A lysine near the start of a helix stands out in this binding site, offering both a positive charge to pair with and a long hydrocarbon stem to lean on. It belongs to the target, a ribosomal protein eL8/eL30/eS12/Gadd45 domain-containing protein from Bacillota. The binder is a nanobody of 119 residues. All structures and binding effects described here are computed with a model, not measured.

Target sequence: MSLESLRTARKTVGAKQTLKAMKRNEVSAIYLAKDSDEAVVRPLADCAAQADIVVDSTYTMEELGEACRIKVKAAAVGLLK

Starting nanobody: QVQLQESGGGLVQPGGSLRLSCAASGFNFEDYILYWVRQAPEKGLEWVSTIFDEGGWTYYKDSVKGRFTVSRDNAKNTLYLQMNSLKPEDAAQYYCATGGDGGPLFEYRGQGTQVTVSS

Modelled complex:
Amino acid sequence: MSLESLRTARKTVGAKQTLKAMKRNEVSAIYLAKDSDEAVVRPLADCAAQADIVVDSTYTMEELGEACRIKVKAAAVGLLK
Amino acid sequence: QVQLQESGGGLVQPGGSLRLSCAASGFNFEDYILYWVRQAPEKGLEWVSTIFDEGGWTYYKDSVKGRFTVSRDNAKNTLYLQMNSLKPEDAAQYYCATGGDGGPLFEYRGQGTQVTVSS
């Protein structure tokens, strides 16, 4: 999955909001930052495996934050259905 | 300023129990994901448990599942770790932490509390 798809997509930004949306079955795919701590991303990775949600782990927190056009880094981003 | 202070550590026999507390101030406690991590001598920091601002959303390292229970009391700005069936490998300095969703996980953590398990 590309960072360009994050520019225009309906999305959640951050591990908290992304996991909430995943539990509501509202997410089609997630990005997990490759430089985020296991403690932060492990809940989302586990949830994605159980729900067969596609996971991309190729980008850093800084890259995800910039792609979502926020002033902060992001540990996770969820693409909304 | 963010402050976190752990307490409740001590010396316990194998199979024993301890309850750790983490008092928090300087941020809106109820809006944050909180973590327990630990460090044994000459080892790196090891993740133990995560609790979301949704209090029922708890996650554990596999080796502590079923023995440890993380909880939070938002009215008291306090995070807890109930540790049961303690093993020698659980001996470590335990820290509570927050952050990680847009910055490094351990940017905000306390000074820790020591847990020692003696045979």

Numbering runs sequentially along each chain rather than following an antibody scheme. The lysine is target K16, which shares its helix with L19, K20 and K23. A neighbouring target helix carries A39, V40, R42 and P43, and loops supply G14, D37 and V72.

The nanobody's binding loops CDR1 and CDR2 meet both helices, CDR3 reaches target G14 and D37, and framework residues W47 and D62 meet target R42. Every mutation is made in the binder, starting from the running best.

## Trial 1: G55E+G102F

G55 in CDR2 has no lasting contact with the target, and G102 in CDR3 only grazes target K73. The predicted effect of G55E+G102F on binding, judged against the starting design, is an improvement, and the variant becomes the running best.

F102 lies against target V13, G14 and V72, and its backbone hydrogen bonds to that of K73. E55 finds no partner, while binder Y59 loses touch with target L19. The ring covering a nonpolar patch is the likelier source of the gain, though neither mutation is tested alone.

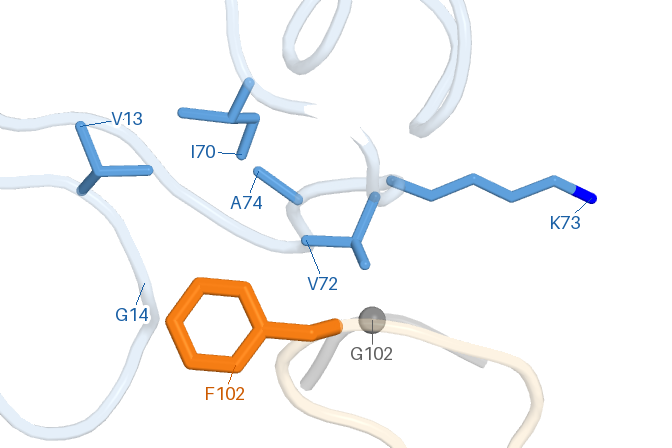
G102F, with the old residue in gray, the new side chain in orange, and target V13, G14, V72 and K73 in blue. The close-ups each come from a single predicted structure, whose polar contacts are dashed; the description keeps to bonds found in a majority of the models.

## Trial 2: T50L+Y59G

In CDR2, T50 hydrogen bonds to the backbone of target A39, and Y59 rests on target P43. The computed outcome of T50L+Y59G for engagement of the target is a large loss, so the running best stands.

The model cannot place this variant reliably. Leucine has no hydroxyl and glycine has no ring, so either mutation could loosen the hold on this helix.

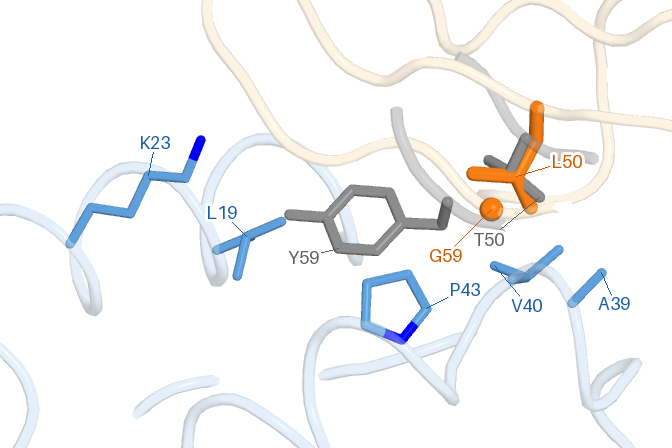
T50L+Y59G near target L19, A39, V40 and P43.

## Trial 3: D53E+D101G

D53 in CDR2 forms salt bridges with target K16 and K20. D101 in CDR3 sits against target G14 and A15 and hydrogen bonds to the backbones of A15, K16 and A75. For D53E+D101G, predicted binding is about steady, and neither mutation is kept.

The binder shifts position. E53 pairs only with target K16 and G101 has no stable contact, but new salt bridges include binder E54 to target K16 and binder K61 to target E38. These may offset the losses, which would explain why a well-connected aspartate can go at little cost.

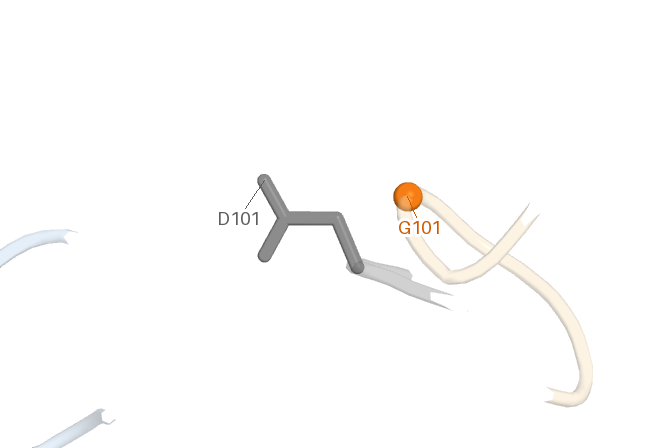
D101G, with the old binder laid onto the new pose and no target residue near enough to draw.

## Trial 4: Y59V+G100Y

Y59 rests on target P43, while G100 in CDR3 brushes target S36, V40, M61 and A75. For the Y59V+G100Y variant, the modelled strength of binding shrinks sharply, and the pair is dropped.

No trustworthy complex emerges. Valine may be too short to replace the ring, echoing the glycine tried there, or tyrosine may crowd the space around position 100.

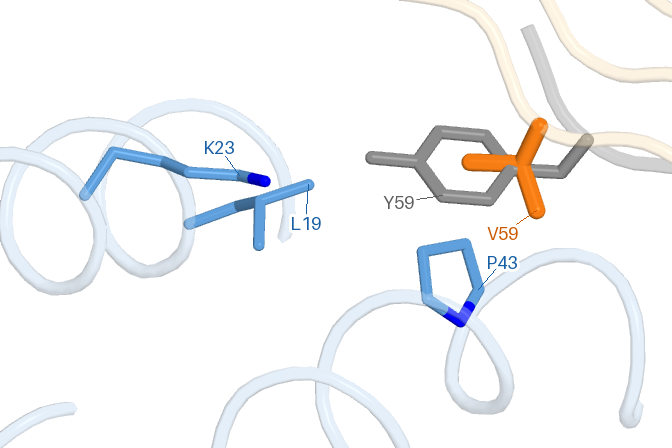
Y59V beside target L19, K23 and P43.

## Trial 5: Y35M+D101F

Y35, at the end of CDR1, covers target A39 and V40, and D101 bonds to the target backbone around A15. Under Y35M+D101F, predicted affinity goes down steeply, leaving the running best unchanged.

The variant's placement is uncertain. Flexible methionine may cover the helix less well than a flat ring, and phenylalanine adds bulk that cannot accept the backbone's hydrogen bonds.

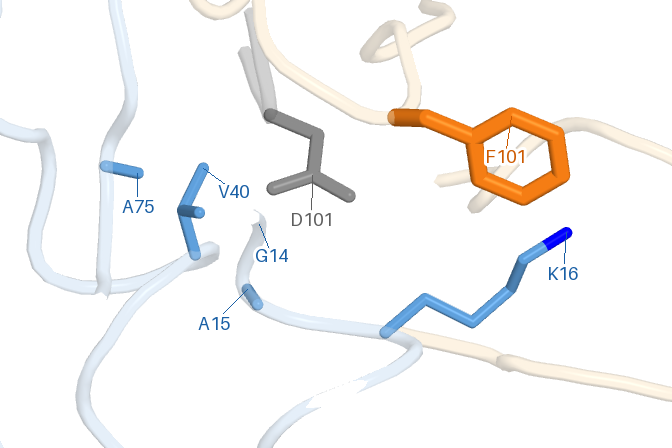
D101F laid onto the earlier design's pose, with target G14, A15, K16, V40 and A75.

## Trial 6: W57D+D101L

W57 in CDR2 spreads across target L19, K20 and K23, while D101 lies by target G14 and A15. The binder carrying W57D+D101L is predicted to underperform the running best by a wide margin and is set aside.

There is no dependable structure to inspect. An acid might seem a good match for lysines, but tryptophan probably works by covering their stems and the leucine, which aspartate cannot do. D101L may share the blame.

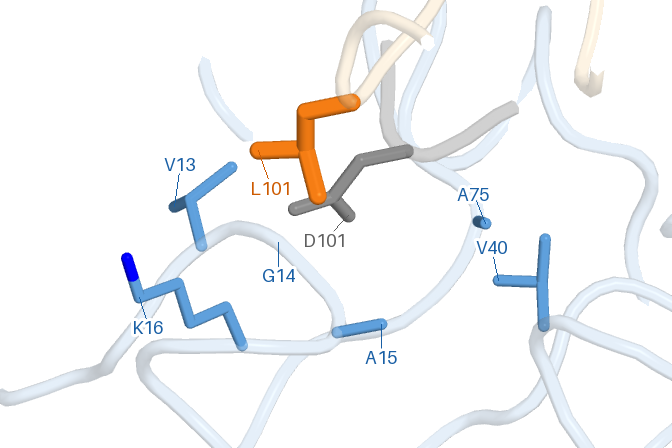
D101L among target G14, A15, K16, V40 and A75.

## Trial 7: Y35R+D101L

The same mutation at backbone-bonding D101 now accompanies a change at Y35, which lies over target A39 and V40. The expected effect of Y35R+D101L on binding is a large reduction, and the running best stays.

Again the model settles on no clear arrangement. Arginine would bring a charge onto nonpolar surface, but since D101L also appears in the previous loss, its cost cannot be separated from that of Y35R.

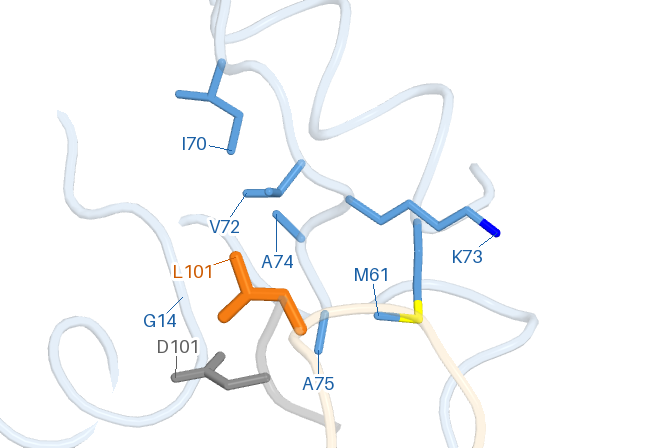
D101L laid onto the earlier design's pose, with target G14, M61, V72, K73 and A75.

## Trial 8: I33E+F102Y

I33 in CDR1 leans on target K16, and F102 covers target V13, G14 and V72. The predicted outcome of I33E+F102Y is a loss of engagement, so neither is carried forward.

The complex is too uncertain to yield contacts. The lysine's stem may prefer a nonpolar neighbour at position 33, or the added hydroxyl at 102 may suit the valine patch poorly.

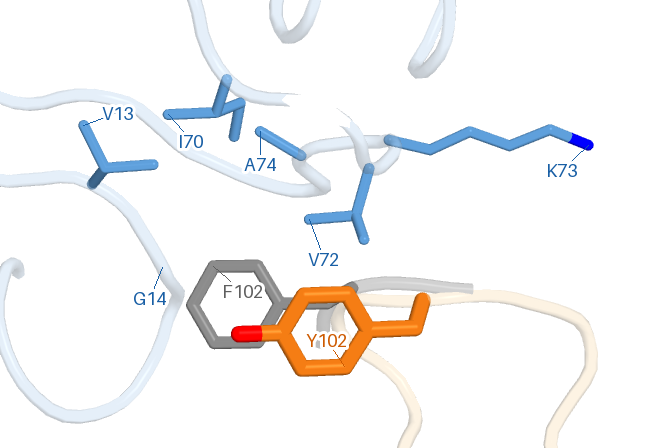
F102Y beside target V13, G14, I70, V72 and K73.

## Trial 9: G100E+L105P

In CDR3, G100 lightly touches target S36, V40, M61 and A75, and L105 rests on target D37. For G100E+L105P, computed binding is much higher, and this becomes the running best.

P105 meets target D37 and V40, and binder F106 now settles on target D37 and A39. E100 has no regular partner. Binder Y35 gives up target V40, and binder D101 loses its hold on target G14 and A15. Proline restricts the backbone and may shape CDR3 so that F106 can engage, although replacing a flexible glycine could also reshape the loop.

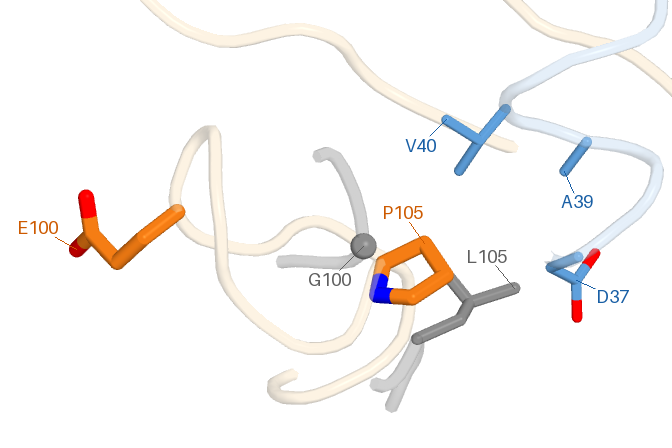
G100E+L105P with target D37, A39 and V40.

## Trial 10: D101Q+P105N

D101 now only skims target K16, while P105 sits against target D37 and V40. For the D101Q+P105N variant, predicted binding strength shrinks greatly, and the running best is retained.

No convincing placement is found. Asparagine offers neither the rigidity nor the nonpolar ring of proline, and glutamine removes a negative charge near the lysine. Either could matter.

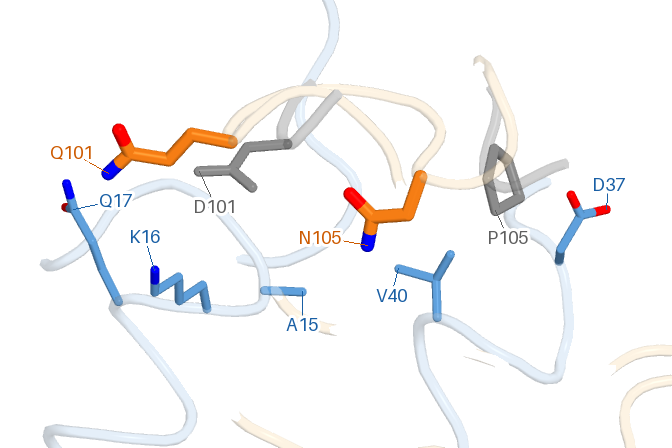
D101Q+P105N with target A15, K16, Q17, D37 and V40.

## Trial 11: F52Y+E107A

F52 in CDR2 spans the helices, touching target L19 and P43, while E107 in CDR3 makes no persistent contact. Under F52Y+E107A, modelled affinity goes up, and both mutations join the running best.

Y52 keeps the ring's contacts and also reaches target K16, which plausibly helps. A107 remains without a partner, so the contacts do not explain any share it has in the gain.

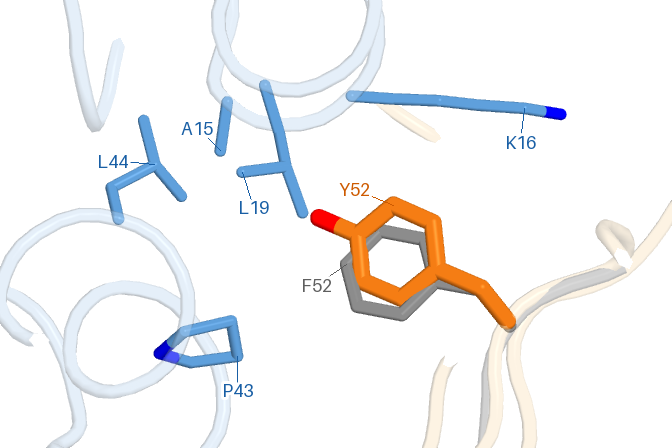
F52Y among target A15, K16, L19, P43 and L44.

## Trial 12: D101Y+F106Y

In the running best, D101 forms a salt bridge with target K16, and F106 lies on target D37 and A39. The binder carrying D101Y+F106Y is expected to underperform that design and is not kept.

Y101 touches target G14, K16 and Q17 and hydrogen bonds to the backbones of V13 and Q17. Y106 adds a hydrogen bond to target D37, while binder F102 trades target G14 for I70. New hydrogen bonds must pay for the water they displace, and these may not make up for the lost salt bridge.

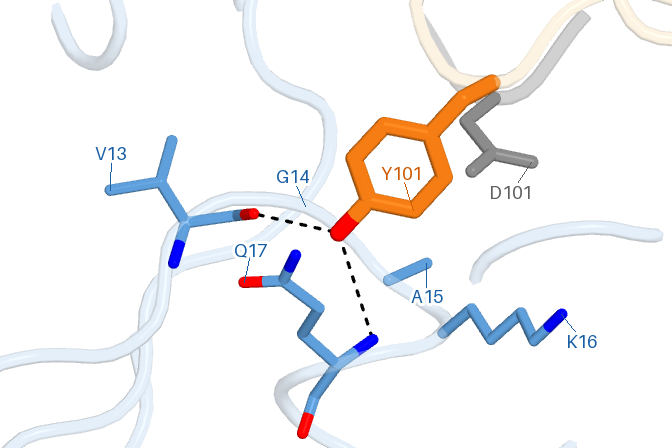
D101Y beside target V13, G14, A15, K16 and Q17.

## Trial 13: F102Y+F106N

F102 covers target V13, G14 and V72, and F106 covers target D37 and A39. Judged against the running best, the computed effect of F102Y+F106N is a large reduction in binding, and the pair is discarded.

Y102 keeps only target V72, N106 falls out of steady contact, and binder D101 loses its salt bridge to target K16. Gains elsewhere, including a hydrogen bond from binder Y59 to target K23, apparently cannot replace the packing of the phenylalanines.

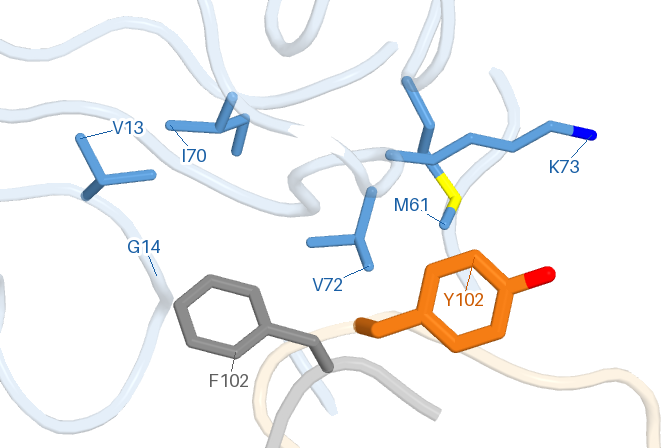
F102Y with target V13, G14, M61, I70, V72 and K73.

## Trial 14: I33M+D53M

I33 leans on target K16, and D53 pairs with target K16 and K20. The modelled outcome of I33M+D53M is a loss of engagement, so the running best holds.

M33 still touches target K16, but M53 has no stable partner. Binder E54 also loses target K20, and binder Y52 exchanges target P43 for K20. The missing salt bridges are the likeliest cause, though I33M may contribute.

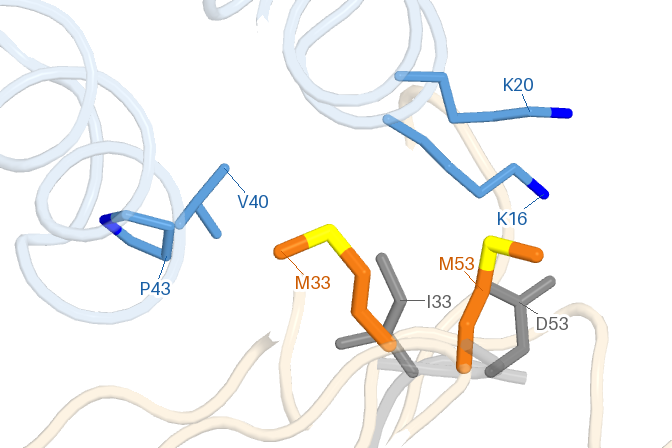
I33M+D53M with target K16, K20, V40 and P43.

## Trial 15: D31Y+I33D

In CDR1, the backbone of D31 hydrogen bonds to target K16, and I33 lies against that same lysine. For D31Y+I33D, predicted binding is far lower, and neither mutation is adopted.

The model gives no reliable complex. As with I33E, an acid at position 33 may sacrifice useful nonpolar contact, while the bulk of Y31 could disturb the loop.

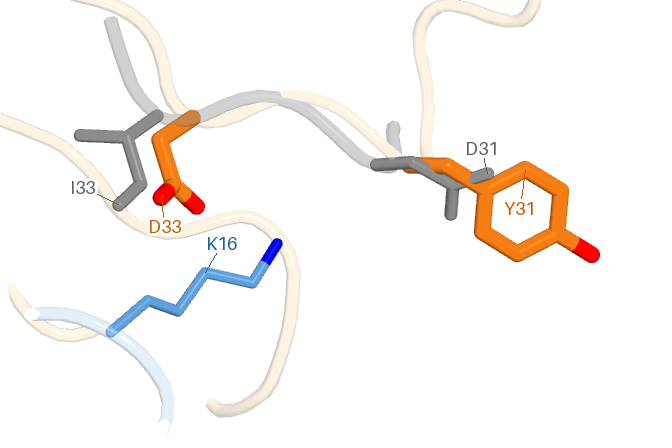
D31Y+I33D beside target K16.

## Trial 16: Y35I+P105N

Y35 rests on target A39, and P105 on target V40. For the Y35I+P105N variant, the expected strength of binding shrinks markedly, and the running best remains.

The binder shifts, leaving I35 without a lasting contact and N105 just grazing target K73. Binder Y52 gains a hydrogen bond to the backbone of target V40, but the salt bridges from binder D53 to target K20 and binder D62 to target R42 break. The old residues probably help seat the whole binder.

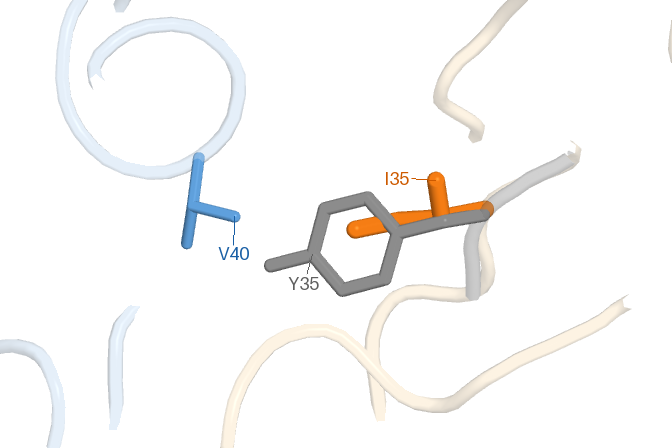
Y35I near target V40, with the old binder laid onto the new pose.

## The overall best

The best design comes from trial 11 and carries F52Y+G55E+G100E+G102F+L105P+E107A. It is predicted to bind far better than the starting nanobody, and its interface is modelled with confidence.

Final sequence: QVQLQESGGGLVQPGGSLRLSCAASGFNFEDYILYWVRQAPEKGLEWVSTIYDEEGWTYYKDSVKGRFTVSRDNAKNTLYLQMNSLKPEDAAQYYCATGEDFGPPFAYRGQGTQVTVSS

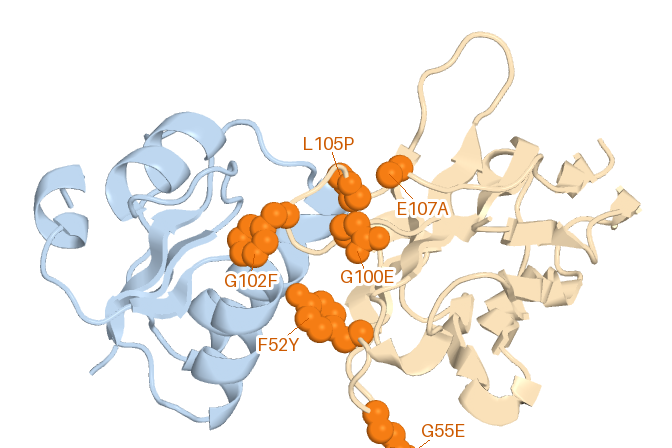
The whole final complex, with the target in pale blue, the binder in pale orange, and side chains that differ from the start as orange spheres.

## What the target wants

Along the target's lysine-rich helix, the predictions favor acids for the charged tips and hydrophobic cover for the stems and L19. Binder D53, E54 and D101 supply the charges, while I33 and the rings of Y52, W57 and Y59 supply the cover.

Around target A39 and V40, they favor rings at binder Y35 and F106, a small hydrogen-bonding side chain at T50, and proline at 105. Framework W47 and D62 also hold this helix but are untested. On the target's V13, G14 and V72 patch, the favored residue is phenylalanine at binder position 102.

Because mutations always come in pairs, each single-position preference is an inference. With that caution, the predictions argue against charges at binder positions 33, 35 and 57, removing the rings at 35, 59 or 106, losing the acid at 53, larger neutral side chains at 101, tyrosine at 102, and asparagine at 105.